Target, a Bet v I/Major latex protein domain-containing protein from Sporadotrichida: MVELHRQGSTVPVSCHQVESSVLPIALEKAWGLFKSLQLEKVVPGKVSATSFTSGGPGQLDSVIEITYTDGAKWVLRINELSELNHSVGYQVLTTEPSHSVTSILGQILLKSVSDEGHTFVEWITDFSNDADATVVTDQKYKKLEFFAELKKNLSSQ
Starting binder, a minibinder of 70 residues: SRIDPVEFLAYLLRRTREYLETKRREAREAGGRPSREELRAEADRMIDEAFTVAPPDQLAAVKRIVAARL

Predicted complex (target, then binder):
């Protein structure tokens, strides 16, 4: 039956997603924007609020709730924080709307671009193999929208 | 990353549906019920403001589909 091969072949198995951008600001300024995951300060058109429900900014094992302007809520535990390497990592604890994916891990890495003193930002997401296309594409387009909004905001200062 | 038009339309429709469900739930918790006109206005505003990378014709298509499903 032709139907079976089309349906079976479209189930996504992407385990590793990367979105990146170059920002026209110095490394330490960019790191200050990202390190606490207080994203409403960075892209208020996409994130309406953040709140630490445990710990606080700059603290390993802190828990932050991110409220998006579309009403979604993501609760993250900070599981990696390196001032030396300009890296922050997190585990997704809960989301609203909910999802059934066993594990979603994120990491934001910053590096200096010596030309012009800009900053390369890499936003990595690792999904467990039970993730479907809906969750994977949601994360892709949210990051694309995030970088577009951020660059717009930096250009208008 | 390159935007896939079909994938992105599905993403926009899903995001809009979830936003409207959130708005309906919030109104019920506050003791009210939003009108169809209020939901349409909220959806249009969200579509225009939240999807900064979308082609304008896709935004218009999402608005038409959402309006038809209210």
């Amino acid at each position: 039956m032709v139907e079976l091969h089309r349906q079976g072949s479209t189930v996504p198995v992407s385990c590793h997603q990367v979105e990146s951008s170059v920002l026209p600001i110095a490394l330490e300024k960019a790191w200050g924007l990202f390190k606490s995951l207080q994203l409403e300060k960075v892209v208020p058109g996409k994130v309406s609020a953040t709140s630490f429900t445990s710990g606080g900014p700059g603290q390993l094992d802190s828990v932050i709730e991110i409220t998006y302007t579309d009403g979604a809520k993501w609760v993250l535990r900070i599981n990696e924080l390196s001032e030396l390497n300009h890296s922050v990592g997190y585990q997704v604890l809960t989301t609203e709307p909910s999802h059934s994916v066993t594990s979603i891990l994120g990491q934001i890495l910053l590096k200096s671009v010596s030309d012009e003193g800009h900053t390369f930002v890499e936003w990595i997401t690792d999904f467990s193999n039970d993730a479907d296309a809906t969750v994977v594409t949601d994360q892709k387009y949210k990051k694309l929208e995030f970088f577009a909004e951020l660059k717009k905001n930096l250009s208008s200062q | 990353s390159r935007i896939d038009p079909v994938e992105f339309l599905a993403y926009l429709l899903r995001r809009t549906r979830e936003y409207l469900e959130t708005k309906r739930r919030e109104a019920r918790e506050a003791g009210g019920r939003p009108s169809r006109e209020e939901l349409r206005a909220e959806a249009d505003r969200m579509i225009d403001e939240a999807f900064t990378v979308a082609p304008p014709d896709q935004l218009a298509a999402v608005k038409r589909i959402v309006a038809a499903r209210l």

The site is centered on one long helix of the target, running through Thr134, Thr137, Asp138, Lys140, Tyr141, Lys142, Leu144, Glu145 and Ala148. Beside it lie loop residues Gly45, Lys46, Thr69, Asp70 and Pro97, with strand residues such as Glu19 and Gly71 at the edges. The surface mixes both charges around an exposed aromatic ring, Tyr141.

The starting binder meets this surface mainly with its N-terminal loop and first helix. Its Ile3, Glu7, Phe8 and Tyr11 gather around target Tyr141, while Arg14 and Arg15 face target acids. Glu18 and Tyr19 reach the loops at Pro97 and Asp70. Further along, Ala50 and Val53 add smaller contacts.

Structures and outcomes alike are computed, plausible estimates from a prediction model rather than laboratory measurements.

### Phenylalanine 8 to tyrosine, glutamate 21 to arginine

This candidate swaps phenylalanine 8 to tyrosine and glutamate 21 to arginine, both in the binder's first helix. It ranks better than the starting design and becomes the running best. Phe8 lies against target Tyr141; Tyr8 stays there and adds a side-chain hydrogen bond to target Glu145. The added hydroxyl probably helps by giving that acid a polar partner. Residue 21 has no steady contact before or after, but the pair is untested separately.

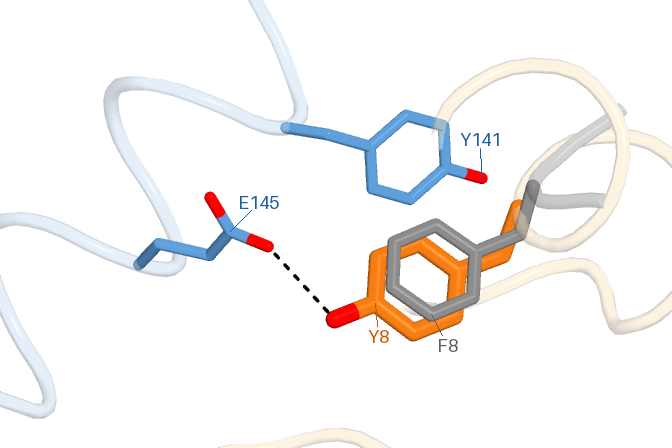
Binder residue 8 as phenylalanine (gray) and tyrosine (orange), with target Tyr141 and Glu145 in blue. In every panel, a dashed line is a polar contact in that particular model; some don't hold up in repeat predictions, and the text doesn't count them.

### Arginine 2 to lysine, glutamate 18 to threonine

Here arginine 2 to lysine, in the N-terminal loop, joins glutamate 18 to threonine, in the first helix. The candidate is predicted to improve binding and is carried forward. Residue 2 keeps its backbone hydrogen bond to target Lys140. Thr18 still touches target Pro97 and now also Asp70, while binder Thr22 gains a side-chain hydrogen bond to the backbone of Asp70. Removing a negative charge near that aspartate may help, though the two swaps cannot be credited separately.

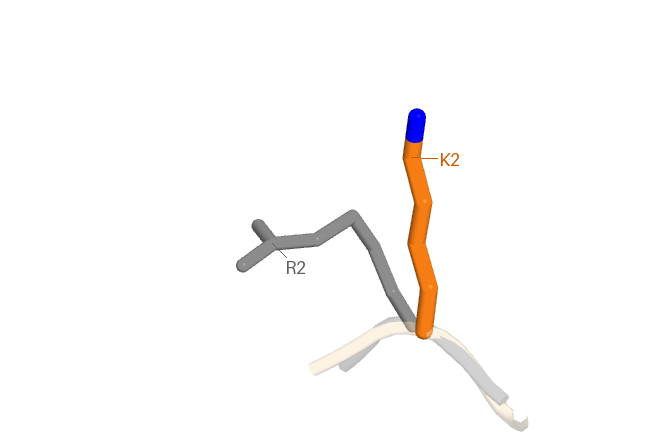
Binder residue 2 as arginine and as lysine; no target residue is close enough to be drawn.

### Glutamate 49 to arginine, lysine 63 to arginine

Glutamate 49 to arginine falls in the second helix and lysine 63 to arginine in the third. The candidate ranks level with the running best, which stays in place. Neither position has a steady target contact in either version. That fits the flat result: even the charge reversal at 49 finds no partner on the target.

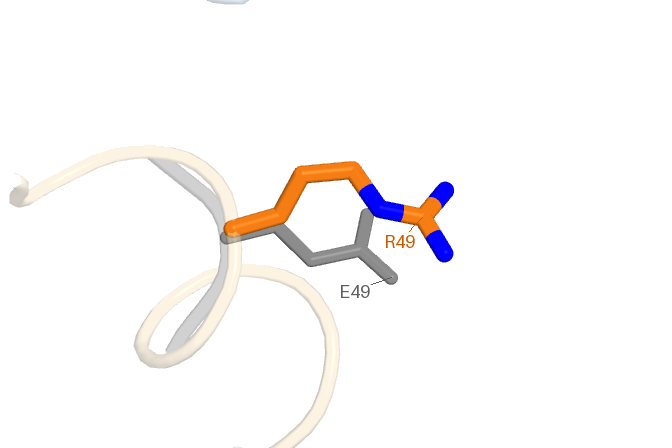
Binder residue 49 as glutamate and as arginine; no target residue is close enough to be drawn.

### Alanine 50 to asparagine

Alanine 50 to asparagine, in the second helix, leaves predicted binding essentially unchanged, so the running best stands. The backbone of residue 50 holds its hydrogen bond to target Lys46 throughout, and the asparagine side chain adds one to target Thr69. The extra bond brings no visible advantage, perhaps because a polar side chain gives up bonds with water to make it.

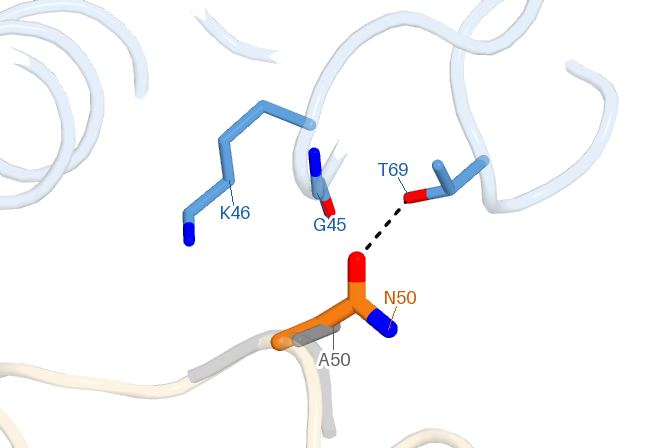
Binder residue 50 as alanine and as asparagine, with target Gly45, Lys46 and Thr69.

### Aspartate 44 to glutamate

Aspartate 44 to glutamate, also in the second helix, ranks worse and is set aside. Neither side chain has a steady target contact, and the charge is the same. The differences lie elsewhere: binder Arg15 loses its salt bridge with target Asp70, and Ala50 its backbone hydrogen bond to target Lys46. Why one extra carbon at position 44 should accompany these losses is not clear from the contacts.

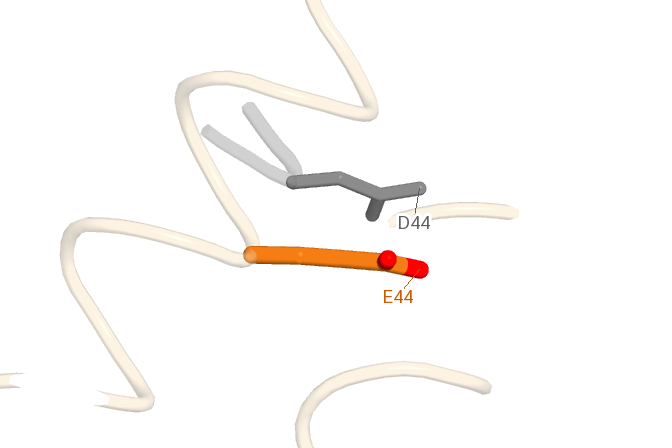
Binder residue 44 as aspartate and as glutamate; no target residue is close enough to be drawn.

### Threonine 52 to serine

With threonine 52 to serine, in the loop after the second helix, the candidate is expected to be a weaker binder, and the running best is kept. Thr52 grazes target Lys46, Glu145, Ala148 and Glu149; Ser52 has no steady contact. The Arg15 and Ala50 bonds disappear again, as does Val53's contact with target Glu145, although Tyr8 now rests against that glutamate. Serine's smaller side chain, one methyl short, may simply offer too little surface.

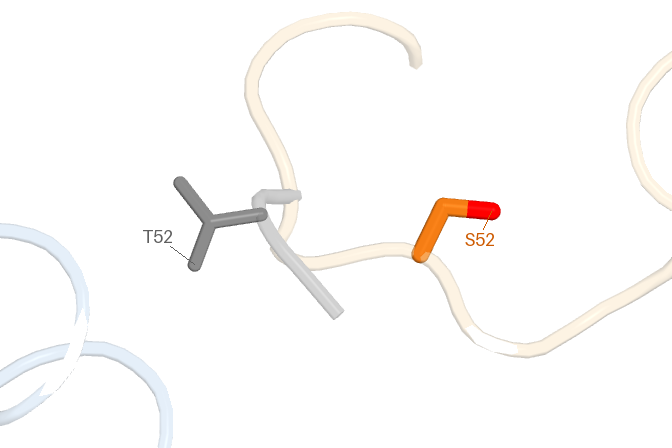
Binder residue 52 as threonine and as serine, the old binder laid onto the new pose; no target residue is close enough to be drawn.

### Isoleucine 3 to methionine

Isoleucine 3 to methionine, in the N-terminal loop, is predicted to impair binding and is not kept. Both side chains lie against target Tyr141. Binder Phe51 gains contact with target Glu145 and Ala148, but the bonds from Arg15 and Ala50 go, along with Val53's contact with Glu145. Methionine is equally greasy but longer, so the shape of the side chain may matter here as well as its polarity.

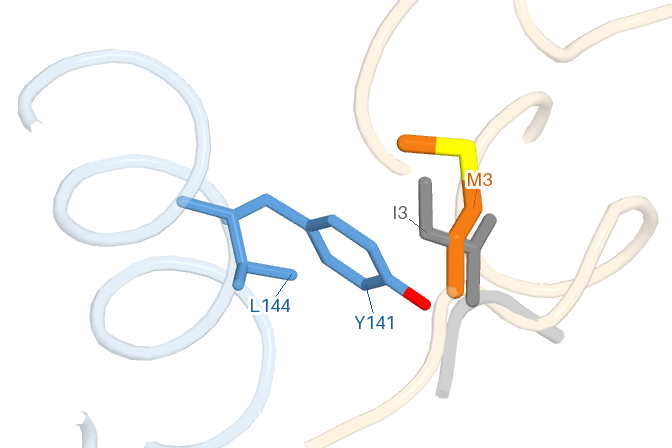
Binder residue 3 as isoleucine and as methionine, with target Tyr141 and Leu144.

### Isoleucine 3 to glutamate, valine 53 to threonine

Two loop positions change together: isoleucine 3 to glutamate and valine 53 to threonine. The candidate ranks far worse, leaving the running best untouched. Glu3 makes only glancing contact with target Lys140, Tyr141 and Leu144, and Thr53 shifts from target Glu145 to Ala148. Hydrogen bonds from binder Ser1 to target Glu19 and from the Lys2 backbone to target Lys140 also vanish. A charge replacing a greasy side chain beside Tyr141 is a likely contributor, but the valine swap may share the blame.

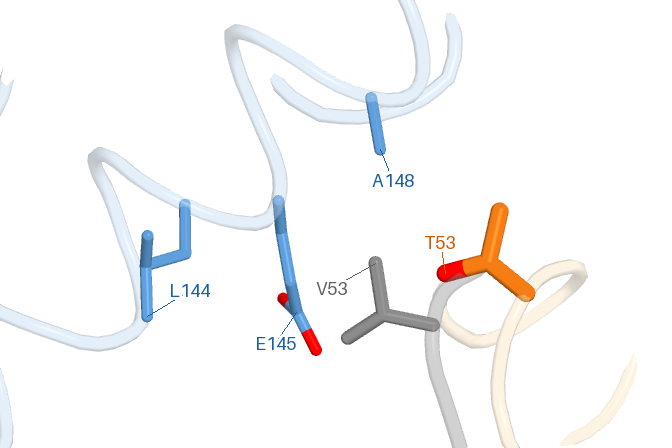
Binder residue 53 as valine and as threonine, with target Leu144, Glu145 and Ala148.

### Tyrosine 19 to phenylalanine

Tyrosine 19 to phenylalanine, on the first helix, ranks better and becomes the new running best. The ring sits against target Asp70 in both versions, and binder Arg15 gains contact with target Lys142. Tyrosine's hydroxyl has no listed hydrogen bond to the target, so losing it probably costs little and spares a polar group an unsatisfied position.

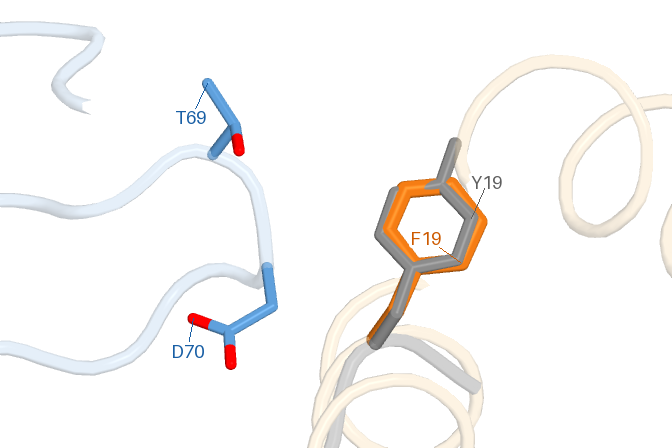
Binder residue 19 as tyrosine and as phenylalanine, with target Thr69 and Asp70.

### Tyrosine 8 to glutamate, arginine 15 to glutamine

Tyrosine 8 to glutamate and arginine 15 to glutamine both alter the first helix. This candidate is expected to be a much weaker binder and is dropped. Tyr8 touches target Tyr141 and bonds to Glu145; Arg15 touches target Asp70 and Lys142, with a salt bridge to Asp70. The model no longer places the altered binder reliably, so no new contacts can be read. Both swaps plausibly worsen the charge match, bringing a negative group near Glu145 and removing a positive one near Asp70.

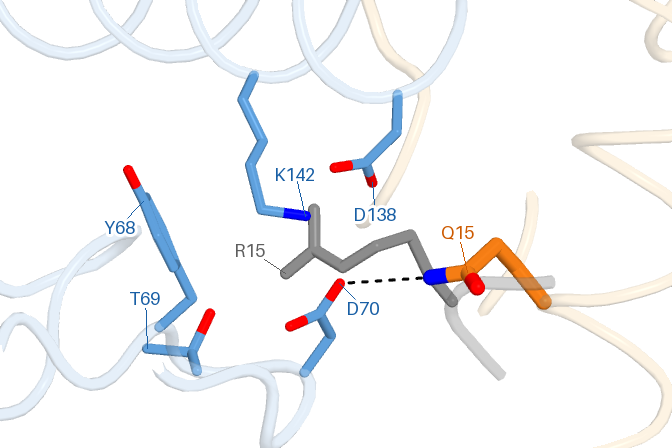
Binder residue 15 as arginine and as glutamine, with target Tyr68, Thr69, Asp70, Asp138 and Lys142.

### Isoleucine 3 to tyrosine, methionine 46 to arginine

Isoleucine 3 to tyrosine, in the N-terminal loop, comes with methionine 46 to arginine, in the second helix. The candidate ranks far worse, and the running best remains. Tyr3 keeps contact with target Tyr141 and adds Leu144, while Arg46 merely brushes target Thr69. Binder Arg15 loses its contact with target Lys142. These modest differences do not explain so large a drop, nor show which swap matters more.

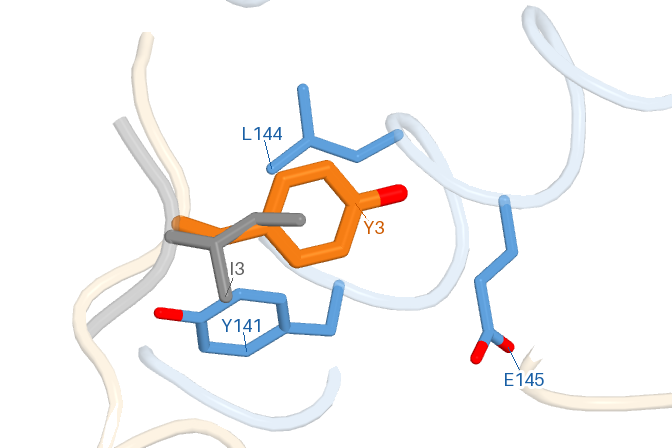
Binder residue 3 as isoleucine and as tyrosine, with target Tyr141, Leu144 and Glu145.

### Aspartate 4 to tyrosine

Aspartate 4 to tyrosine, in the N-terminal loop, is predicted to impair binding severely and goes no further. Asp4 holds target Tyr141 through a backbone hydrogen bond; Tyr4 has no steady contact. Nearby, Ser1 loses target Glu19, Lys2 loses Lys140 and Ile3 loses Tyr141. New salt bridges from Arg14 to target Asp138 and Arg15 to target Glu145 do not make up for this. A large aromatic in place of a small acid probably disturbs the whole loop.

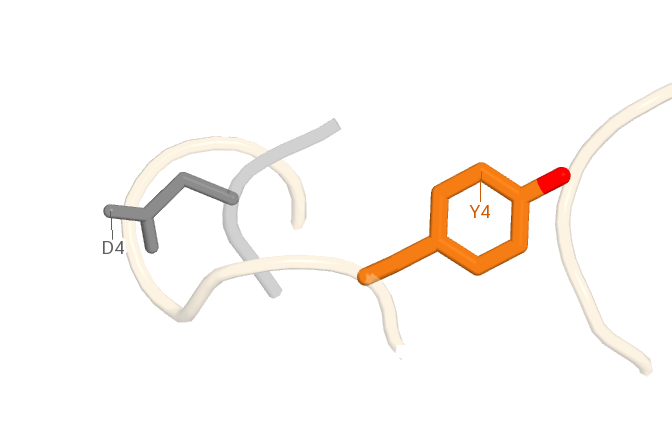
Binder residue 4 as aspartate and as tyrosine, the old binder laid onto the new pose; no target residue is close enough to be drawn.

### Methionine 46 to arginine, alanine 54 to valine

Methionine 46 to arginine, in the second helix, is paired with alanine 54 to valine, in the following loop. The candidate ranks worse and is not adopted. Arg46 only skims target Thr69 and Asp70, and residue 54 touches nothing steadily in either form. Arg14 and Arg15 gain salt bridges with target Asp138 and Glu145, yet Thr52 loses its hydrogen bond to target Lys46 and Val53 its contact with Glu145. The contacts pull both ways and leave the cause open.

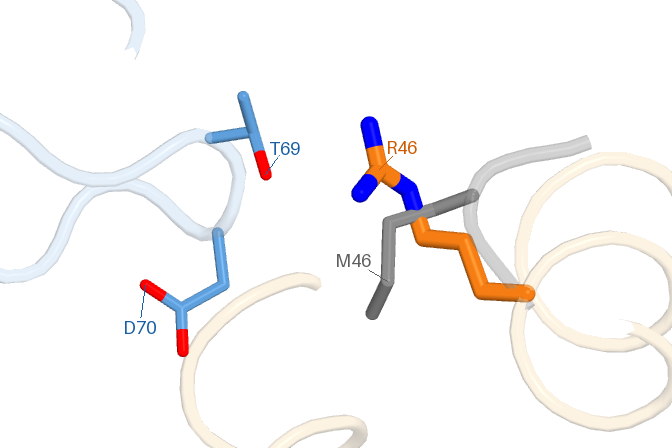
Binder residue 46 as methionine and as arginine, with target Thr69 and Asp70.

### Tyrosine 11 to proline, phenylalanine 51 to isoleucine

Tyrosine 11 to proline, within the first helix, accompanies phenylalanine 51 to isoleucine, in a loop. Predicted binding falls sharply, and the running best is retained. Tyr11 lies across target Asp138, Tyr141 and Lys142, while Phe51 only grazes Glu145. The altered binder has no dependable placement on the target. Proline is a poor fit inside a helix, which likely contributes, though the second swap is not excluded.

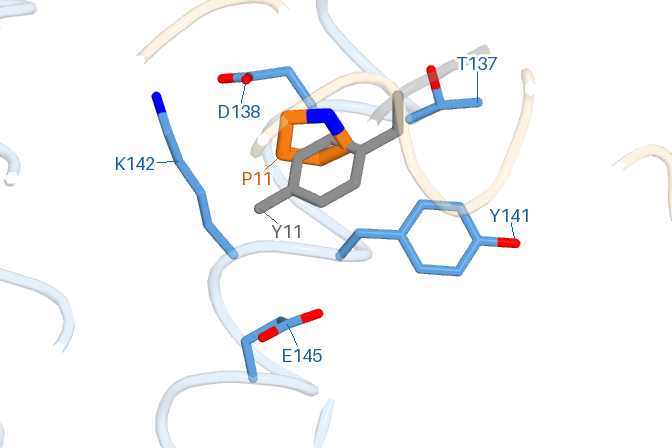
Binder residue 11 as tyrosine and as proline, the variant laid onto the earlier design's pose, with target Thr137, Asp138, Tyr141, Lys142 and Glu145.

### Phenylalanine 19 to histidine

Phenylalanine 19 to histidine, on the first helix, ranks far worse and is rejected. His19 still sits against target Asp70. Around it, Arg14 and Arg15 gain salt bridges with target Asp138 and Glu145, but Arg15 also nears the like-charged Lys46 and loses Lys142. Thr52 and Val53 lose their contacts with Lys46 and Glu145 respectively. Histidine keeps an aromatic ring but is more polar, which may be what this position tolerates poorly.

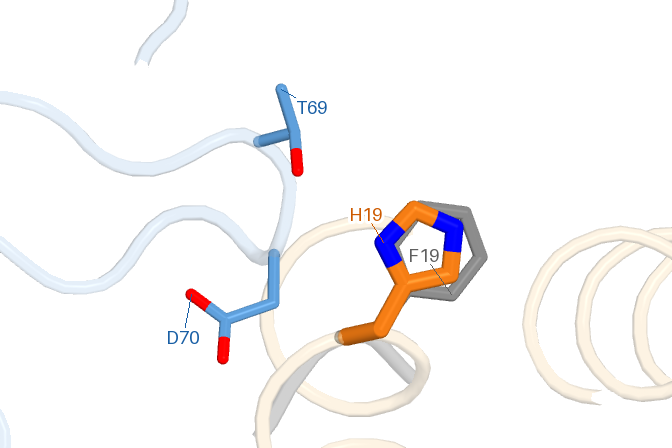
Binder residue 19 as phenylalanine and as histidine, with target Thr69 and Asp70.

### Arginine 14 to asparagine, glutamate 49 to proline

Arginine 14 to asparagine, in the first helix, is combined with glutamate 49 to proline, in the second. The candidate is expected to be a far weaker binder, so the running best holds. Arg14 lies on target Thr134 and hydrogen-bonds to Thr137; Asn14 barely reaches Thr134. Residue 49 loses its slight touch on target Gly45 and Lys46. Binder Tyr11 and Arg15 both lose target Lys142. The shorter asparagine probably cannot span the gap, but proline in a helix may also do harm.

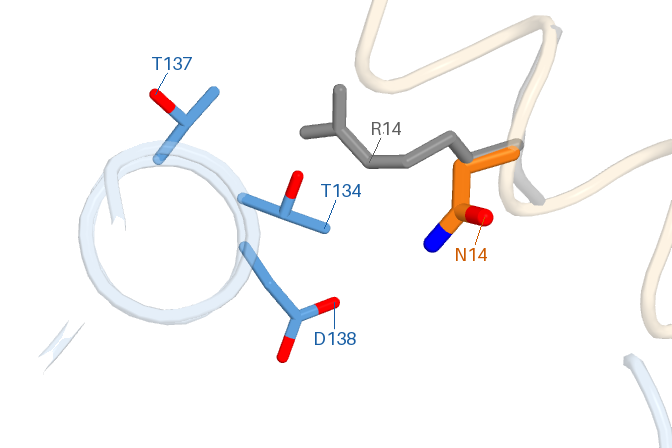
Binder residue 14 as arginine and as asparagine, with target Thr134, Thr137 and Asp138.

### Arginine 15 to aspartate, arginine 21 to glutamate

Arginine 15 to aspartate and arginine 21 to glutamate reverse two charges on the first helix. The candidate ranks far worse and is discarded. Arg15 has its salt bridge with target Asp70, whereas Arg21 only grazes Pro97. Once again the model gives no trustworthy placement for the variant. An acid at 15 would face target Asp70 with like charge, a probable reason for the fall, though the swaps are not separated.

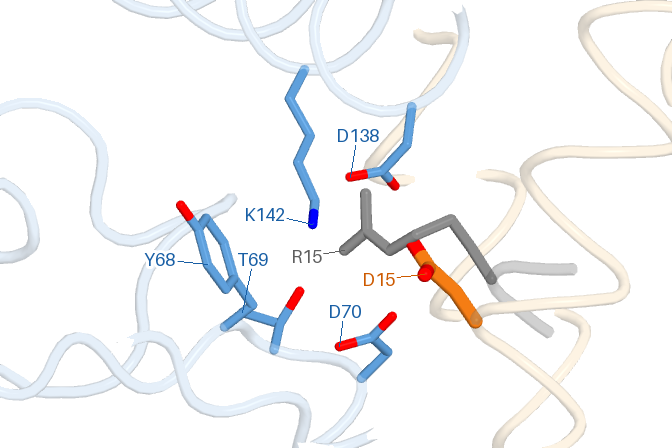
Binder residue 15 as arginine and as aspartate, with target Tyr68, Thr69, Asp70, Asp138 and Lys142.

### Aspartate 4 to isoleucine

Aspartate 4 to isoleucine, in the N-terminal loop, is predicted to weaken binding greatly, and the running best is unchanged. The backbone hydrogen bond to target Tyr141 is lost, as are Ser1's bond to Glu19, Lys2's to Lys140 and Ile3's contact with Tyr141. Arg14 gains a salt bridge with target Asp138. As with tyrosine here, a greasy side chain replaces a charged one, and the loop seems to lose its hold.

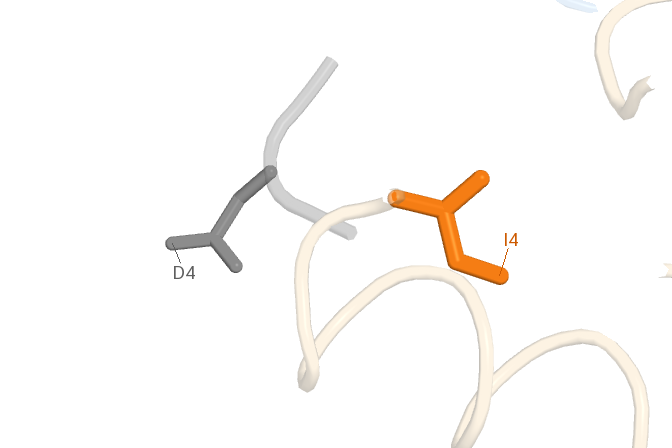
Binder residue 4 as aspartate and as isoleucine, the old binder laid onto the new pose; no target residue is close enough to be drawn.

### What this target wants from a binder

The overall best is the candidate carrying lysine 2, tyrosine 8, threonine 18, phenylalanine 19 and arginine 21. It ranks far better than the starting design.

Final binder: SKIDPVEYLAYLLRRTRTFLRTKRREAREAGGRPSREELRAEADRMIDEAFTVAPPDQLAAVKRIVAARL

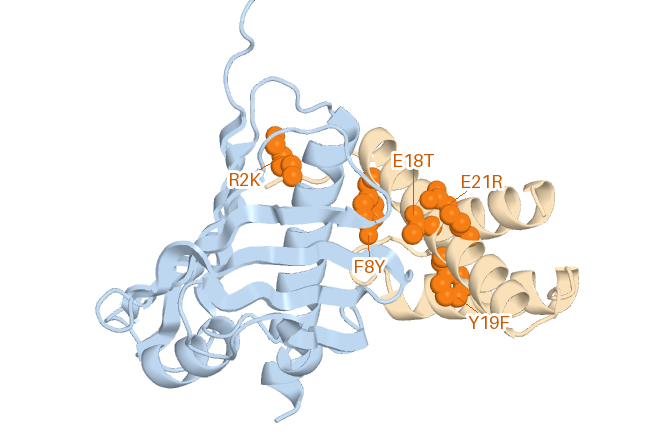
The whole final complex, target in pale blue and binder in pale orange, with side chains that differ from the start as orange spheres.

The predictions favor a binder whose N-terminal loop and first helix hold the target helix around Tyr141. Position 3 favors isoleucine: methionine alone ranks worse, and glutamate and tyrosine fare far worse in paired swaps. Position 4 favors aspartate, since two greasy replacements, each tested alone, are accompanied by loss of the loop's contacts.

On the first helix, position 19 favors a nonpolar aromatic, with phenylalanine ahead of both tyrosine and histidine. Tyrosine at 8 suits target Tyr141 and Glu145, and arginine at 15 suits Asp70, although every test of these two positions came with a second swap. The same doubt applies to tyrosine 11, arginine 14 and threonine 18, whose contacts nonetheless look useful.

Farther along, threonine 52 is favored over serine, and position 50 accepts alanine or asparagine equally. Aspartate 44 is better left alone, even though its contacts do not say why.

What to avoid, on these predictions, is acid facing target Asp70 or Glu145, greasy bulk at position 4, and proline within the helices, with the paired swaps leaving the first and last of these less certain. A new contact is also no guarantee: several candidates gain salt bridges or hydrogen bonds without ranking any better.